# Designing a nanobody against a NIPSNAP domain-containing protein

The target, a NIPSNAP domain-containing protein: MSQYQLRVYTLRSPEALVAYENIWSQHIPGMAKHRITTHGVWTVPAAPGSEEPQLYALVSYRDADDVQERLEAYLSSPEFRADMEGFDISQIVGVAESVLTPTADSPLR

The starting nanobody, numbered sequentially rather than by an antibody scheme: QVQLQESGGGLVQPGGSLRLSCAASGFTFSDEDMYWVRQAPEKGLEWVSTIKPDDGSTYYKDSVKGRFTVSRDNAKNTLYLQMNSLKPEDAAQYYCARDPRFLFFLAYRGQGTQVTVSS

Folding the sequences together gives this model.
């Protein structure tokens, strides 16, 4: 049974959101090389009164894999470093994560 | 295997100062972007500061600019955070990170170091 993680990134501005969206498009194949599967990447449109838009990403790890080892390998990889080249990390002002367990009838299991 | 060990936290009054240290091993420290992040109770991880290896550029969360200073000693494989003019909102568990692993909410190997600000 796969472990699912929903990550929510809070960006400083709409411009930062667009930049990070492009970063995530590059992350998808890079993470796949490390057996980390991306199931979706979404943006949350600015609501009235919101100043900081968000990007949601749903990933999973195989049941047999050590999550920390897979992430460590990916984060140390040349492809990750290349993806982040030139991106201003200060534009990410928050990160949250939920560990998710699929329900019995979930289409993702 | 990568190991990071934070120290230097403690209890201070508002306006006080602390210097945090992060001892690093298991990777080529001088080649890596290094980060300070923090987590207050019931909050997600929050980026605080970055120091880059190439040109030594430093970056800070807006609310700590002018109060916090990140630095590194590549000969000692050690990252530092000098925190001045501490406010109650700075109270948190502080962690150092290599790469932007905080973007993936990776469990840290050390316990972090607690900063408490109270009168």
């Amino acid at each position: 049974m796969s472990q699912y993680q929903l990550r929510v990134y809070t960006l400083r501005s709409p411009e930062a959101l667009v930049a990070y969206e492009n970063i995530w498009s590059q992350h998808i194949p890079g993470m796949a090389k490390h057996r980390i599967t991306t199931h979706g990447v979404w943006t949350v449109p600015a609501a009235p009164g919101s100043e900081e838009p968000q990007l949601y990403a749903l990933v999973s790890y195989r049941d047999a894999d050590d999550v920390q080892e897979r992430l460590e390998a990916y984060l140390s990889s040349p492809e990750f470093r290349a993806d982040m080249e030139g991106f201003d990390i200060s534009q990410i002002v928050g990160v949250a994560e939920s560990v998710l367990t699929p329900t019995a009838d979930s289409p993702l299991r | 295997q990568v190991q990071l060990q934070e120290s230097g936290g403690g209890l201070v009054q508002p306006g006080g100062s602390l210097r945090l240290s992060c001892a690093a091993s298991g990777f080529t420290f001088s080649d890596e972007d290094m980060y300070w992040v923090r987590q207050a109770p019931e909050k997600g991880l929050e980026w605080v500061s970055t120091i880059k290896p190439d040109d030594g550029s430093t970056y800070y969360k807006d609310s700590v600019k002018g109060r916090f200073t990140v630095s590194r000693d590549n000969a000692k494989n050690t990252l530092y955070l000098q925190m001045n003019s501490l406010k109650p909102e700075d109270a948190a568990q502080y962690y150092c990170a290599r790469d932007p692993r905080f973007l993936f909410f990776l469990a840290y190997r050390g316990q972090g170091t607690q900063v408490t600000v109270s009168s």

All structures and outcomes here are computed predictions, not laboratory measurements.

1. Relative to the starting nanobody, our first template, would R101S be expected to raise or lower binding? Prediction: Lower it, most likely. In the binder's CDR3 loop, R101 forms a salt bridge with target E72 and rests against target L75. Arginine suits this spot because it carries a positive charge on a long, partly nonpolar stem. Serine has neither the charge nor the reach, which may explain the loss, though the candidate cannot be placed reliably on the target. The template keeps R101.

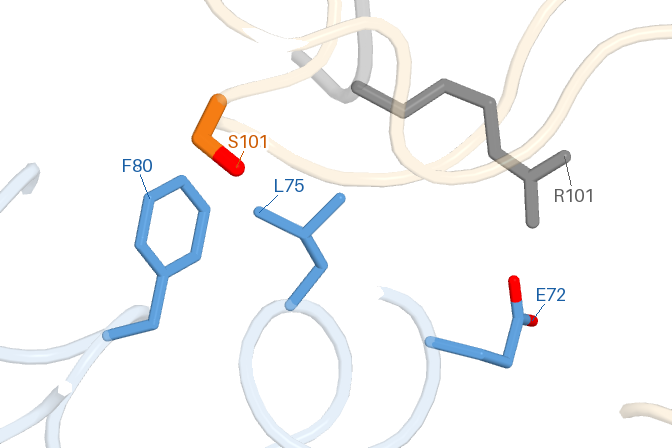
R101S laid onto the template's pose near target E72, L75 and F80, with the old side chain gray, the new one orange and target residues blue. Only one of the repeated predictions is pictured each time, with dashes for its possible hydrogen bonds; some don't hold up in repeat predictions, and the text doesn't count them.

2. Does F104W improve, impair or maintain binding? Prediction: Likely maintains it. F104, also in CDR3, nestles among target R7, W24, M31, L71, L75 and F80. Tryptophan loses the contacts with W24 and M31 but keeps the others, while binder L103 gains a backbone hydrogen bond to target R7. This largely hydrophobic pocket seems to accept a bigger aromatic ring without rewarding it, and F104 stays.

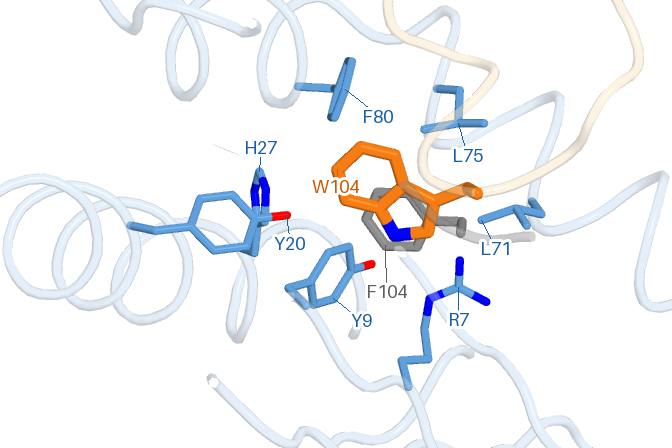
F104W among target R7, Y9, Y20, H27, L71, L75 and F80.

3. Can you tell whether F104D improves or worsens binding? Prediction: Worsens it. No dependable pose emerges, so the reason has to be inferred from the pocket. Aspartate is too short to replace the ring's packing against target M31, L71, L75 and F80, and burying its charge would be costly even with target R7 nearby. The template is unchanged.

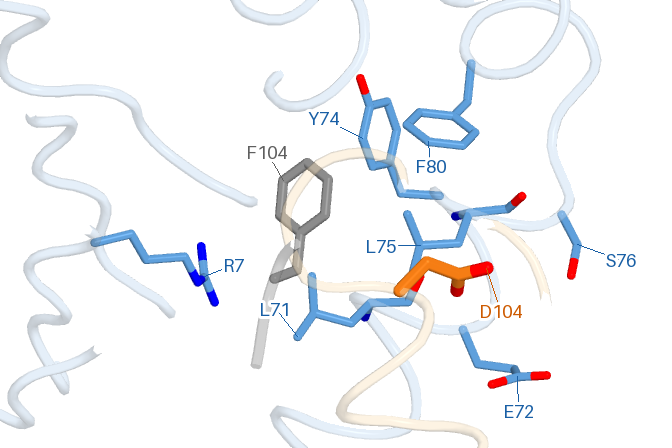
F104D laid onto the template's pose, with target R7, L71, E72, L75 and F80.

4. What does E32D+T50F+R101M mean for target engagement? Prediction: Probably weaker engagement. In the template, E32 of CDR1 has no consistent partner, T50 of CDR2 only grazes target I89, and R101 pairs with target E72. Methionine cannot form that salt bridge, a plausible cost given candidate 1. However, the modelled placement is uncertain and the substitutions come together, so none can be singled out. None is kept.

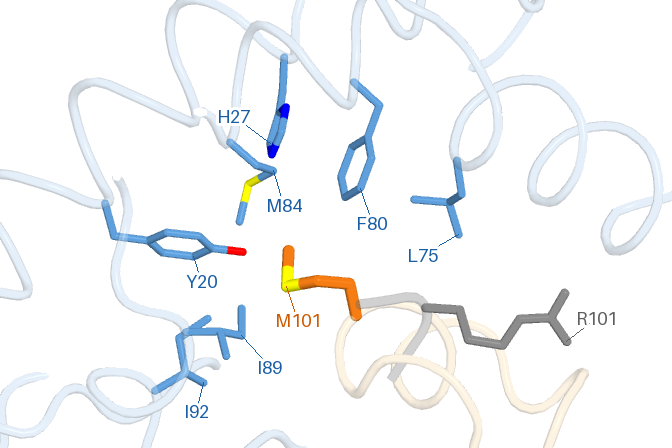
The R101M substitution, with target Y20, L75, F80, M84 and I89.

5. Would a colleague be justified in expecting P100I to bind more poorly than the template? Prediction: No, it should bind more strongly. P100 in CDR3 touches target F80 and I89. Isoleucine keeps both contacts and also reaches target M84, suggesting that a larger aliphatic side chain covers this hydrophobic patch more fully. P100I enters the template.

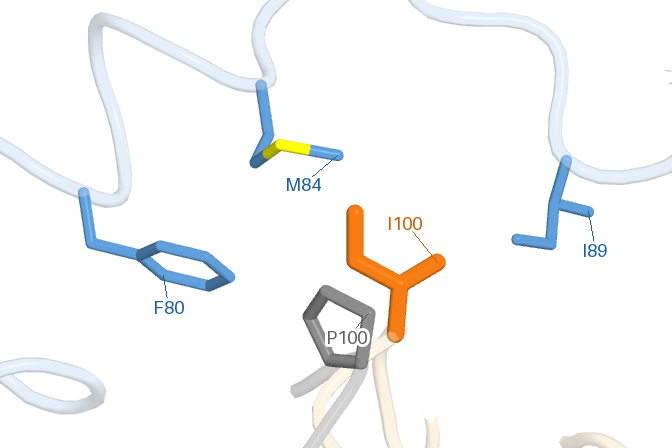
P100I beside target F80, M84 and I89.

6. Is the L106S candidate going to bind the target worse? Prediction: Yes, worse. L106 in CDR3 lies against target E97 and hydrogen bonds to it through the backbone, whereas serine here holds no lasting contact. The binder also shifts: its R101 meets target F80, its F105 meets target Q68, and its Y108 hydrogen bonds to target E72, while its L103 stops packing against target Y9. The new contacts apparently do not repay those lost, and the template keeps L106.

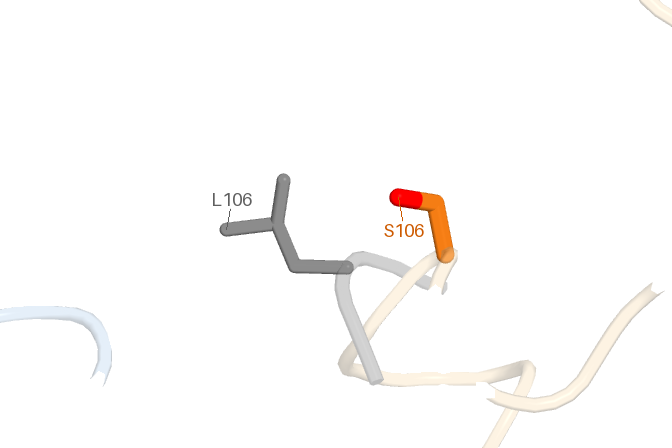
L106S, with the template binder laid onto the candidate's pose.

7. Would L103V be expected to raise or lower binding relative to the template? Prediction: Lower it, most likely by a lot. L103 in CDR3 makes backbone hydrogen bonds to target R7 and Y9, and its side chain fits against target Y9, I89 and I92. Valine is also hydrophobic, but it is shorter and branches next to the backbone, which could disturb both kinds of contact. The candidate has no trustworthy pose in which to check this, and L103 stays.

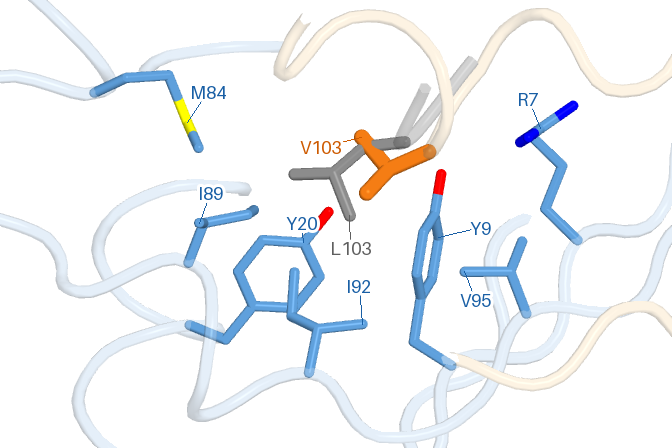
L103V with target R7, Y9, I89, I92 and V95.

8. Is R101Q likely to improve, impair or maintain binding? Prediction: Likely impairs it severely. In the current template, R101 hydrogen bonds to target S76 as well as engaging target E72 and L75. Glutamine can donate hydrogen bonds, but it is shorter and neutral, and the candidate finds no convincing position on the target. Together with R101S, this suggests that polarity cannot stand in for arginine's charge and length. R101 is retained.

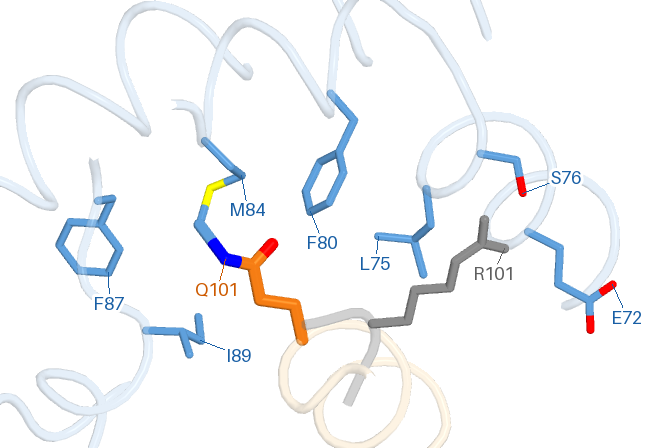
R101Q with target E72, L75, S76 and F80.

9. Does L103I improve or worsen binding to the target? Prediction: Worsens it greatly. Isoleucine matches leucine in size, yet how this candidate would sit on the target is unresolved. Like valine, isoleucine branches at the beta carbon. The two results imply that the site formed by target Y9, I89 and I92, or the loop conformation needed to reach it, is sensitive to side-chain shape. The template keeps its leucine.

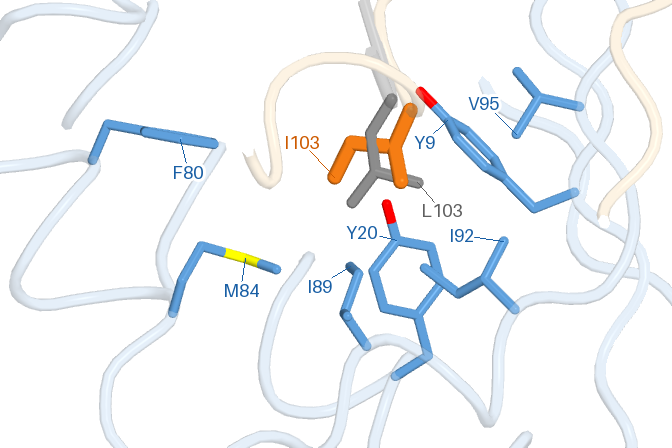
L103I with target Y9, Y20, M84, I89 and I92.

10. What consequence does E32D+R101S+L106S have for target engagement? Prediction: Probably weaker engagement. Binder position 32 has no stable contact before or after. S101 gives up arginine's interactions with target E72, L75 and S76, and S106 gives up leucine's hold on target E97. Each serine substitution is unfavorable alone in an earlier candidate, so both may contribute. The template is unchanged.

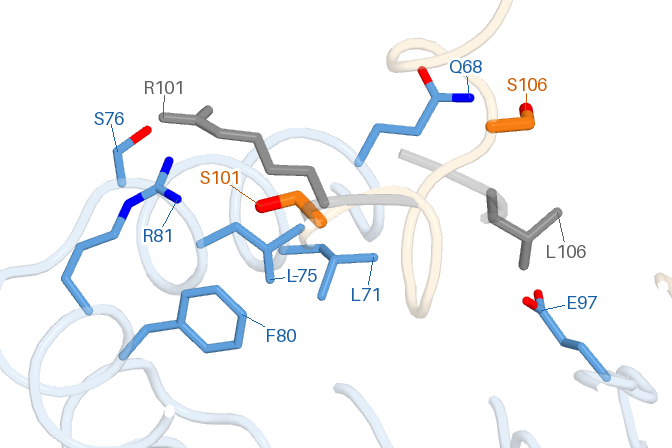
The R101S and L106S substitutions, with target Q68, L71, L75, S76 and E97.

11. If a colleague asks whether R101W+F104L+F105K binds more poorly than the template, what would you say? Prediction: Yes, much more poorly. The candidate removes the charge that pairs with target E72 and the aromatic ring that fills the pocket by target L71, L75 and F80. It also puts lysine where F105 of CDR3 only brushes target R7 and E97. With simultaneous changes and no reliable model of the complex, the loss cannot be divided among them. All are discarded.

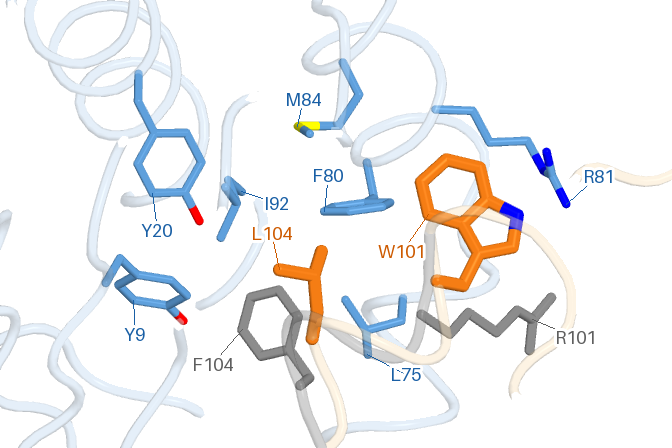
The R101W and F104L substitutions, with target Y9, Y20, L75, F80 and M84.

12. Is F102W+F105P+L106S going to bind the target worse? Prediction: No, far better. At CDR3 position 102, tryptophan leans on target V95 where phenylalanine met target I89. P105 settles against target V95 and E97, replacing the glancing contacts of F105. S106 hydrogen bonds to target Q5 and E97 through its side chain, and makes backbone hydrogen bonds with target Q68 and E97. In the binder's framework, W47 gains a backbone-to-backbone hydrogen bond with target V93. Since L106S alone is unfavorable, serine seems to depend on its neighbors; perhaps proline restrains the loop so that these bonds line up. The gain belongs to the set, and all three substitutions join P100I in the template.

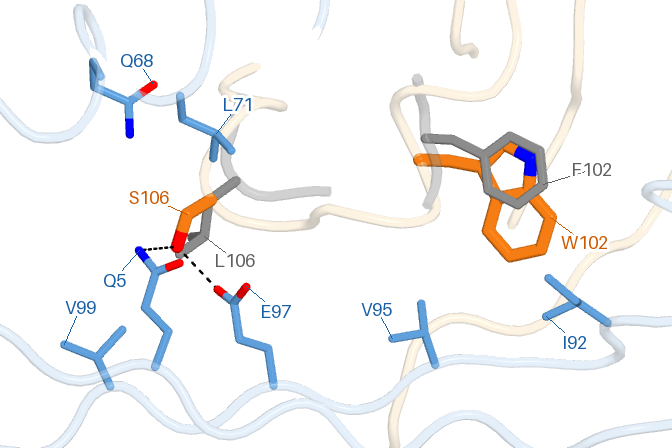
The F102W and L106S substitutions, with target Q5, Q68, I92, V95 and E97.

13. On this template, would F104D be expected to raise or lower binding? Prediction: Lower it sharply, most likely. F104 still sits among target R7, M31, L71, L75 and F80, and aspartate again leaves the binder without a credible pose. The added hydrogen bonds nearby do not appear to make this hydrophobic anchor dispensable. F104 stays.

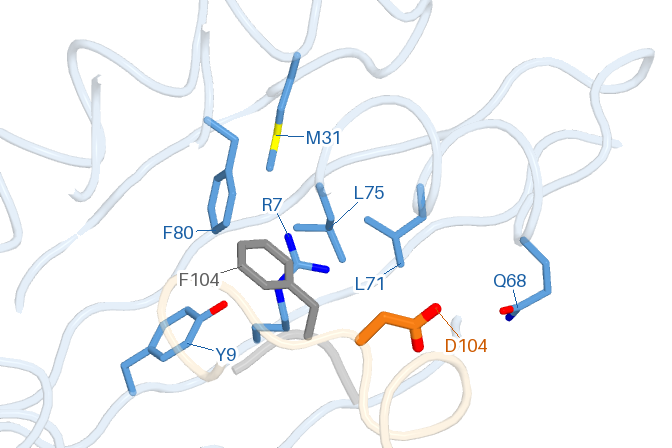
F104D laid onto the template's pose, with target R7, M31, L71, L75 and F80.

14. Would you estimate that S106G improves, impairs or maintains binding? Prediction: Likely impairs it. Glycine preserves the backbone hydrogen bonds with target Q68 and E97 but loses the side-chain bonds to target Q5 and E97. Binder W102 picks up a contact with target G94, seemingly too little to compensate. The comparison suggests that serine's hydroxyl matters in this loop, although glycine's flexibility could also carry a cost. S106 is kept.

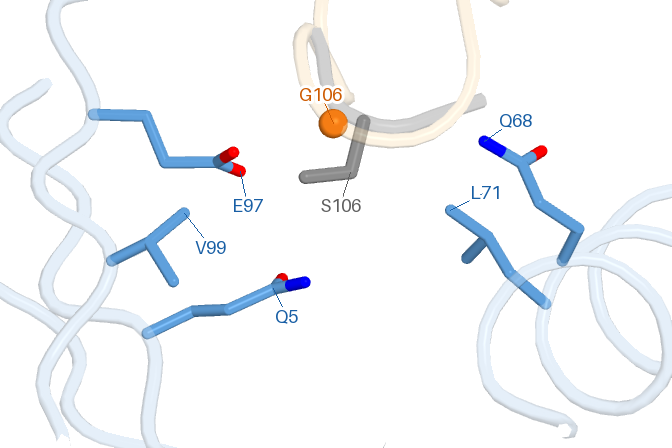
S106G with target Q5, Q68, L71, E97 and V99.

15. Can you tell whether I100L improves or worsens binding? Prediction: Improves it. Leucine touches the same target residues as isoleucine, namely F80, M84 and I89, so the contacts do not explain the gain. Moving the branch point away from the backbone may ease the fit. L100 enters the template.

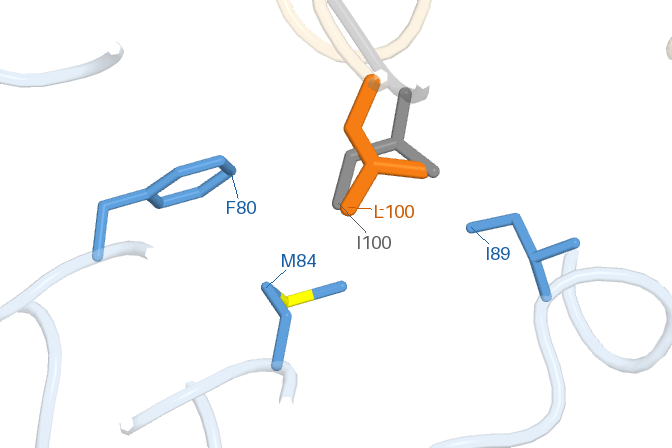
I100L beside target F80, M84 and I89.

16. How does P105L affect target engagement? Prediction: Probably much weaker engagement. Leucine keeps proline's contacts with target V95 and E97 and adds target A96, so lost contacts are not the explanation. More plausibly, proline's ring holds the backbone in a shape that suits this version of CDR3, and extra packing cannot replace that restraint. The template keeps P105.

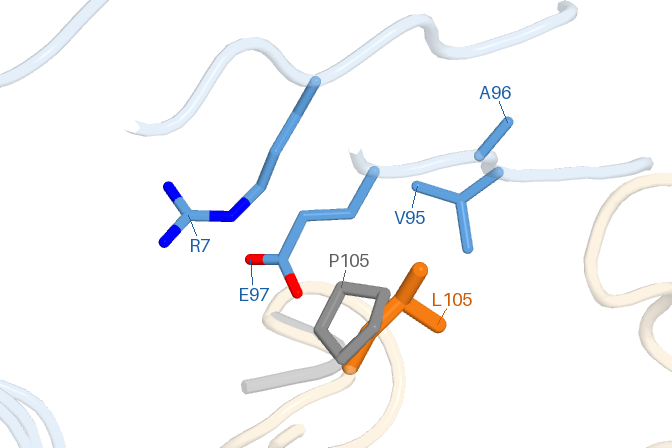
P105L with target R7, V95, A96 and E97.

The best design overall is candidate 15, which differs from the start by P100L+F102W+F105P+L106S. It is predicted to bind far better than the starting nanobody, and its interface is modelled with confidence.

Its sequence: QVQLQESGGGLVQPGGSLRLSCAASGFTFSDEDMYWVRQAPEKGLEWVSTIKPDDGSTYYKDSVKGRFTVSRDNAKNTLYLQMNSLKPEDAAQYYCARDLRWLFPSAYRGQGTQVTVSS

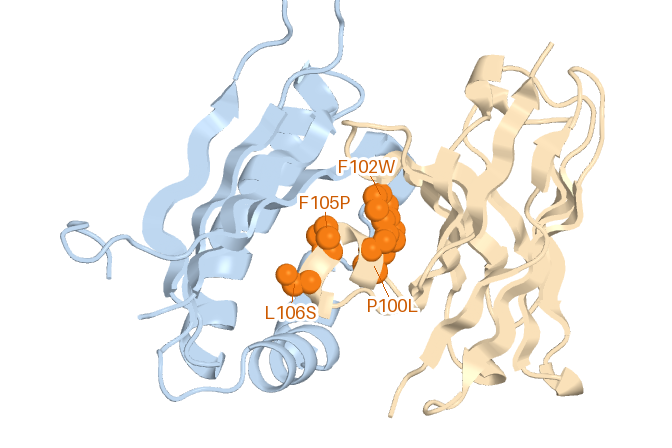
The whole final complex, with the target pale blue, the binder pale orange and the side chains that differ from the start as orange spheres.

Against this target, the predictions favor a CDR3 with well-fitted hydrophobic side chains. At binder position 100, leucine does best of those tried against target F80, M84 and I89. Position 103 calls for leucine against target Y9, I89 and I92. Position 104 calls for an aromatic ring in the pocket by target L71, L75 and F80, with tryptophan about equal to phenylalanine in the starting design.

Around that core, they favor arginine at binder position 101, to pair with target E72, and the combination of W102, P105 and S106. In the final model, W102 covers target I89, I92 and V95, P105 lies on target V95 and E97, and S106 hydrogen bonds to target Q5, Q68 and E97. Binder residues left unvaried add support: L45 and W47 form backbone hydrogen bonds with target V95 and V93 respectively, Y35 touches target I89, R98 makes another salt bridge to target E72, and A107 meets target L71.

The predictions argue against a neutral residue at binder position 101, beta-branched residues at 103 and aspartate at 104. They also disfavor serine at 106 without its accompanying substitutions and, once that set is in place, leucine at 105 or glycine at 106.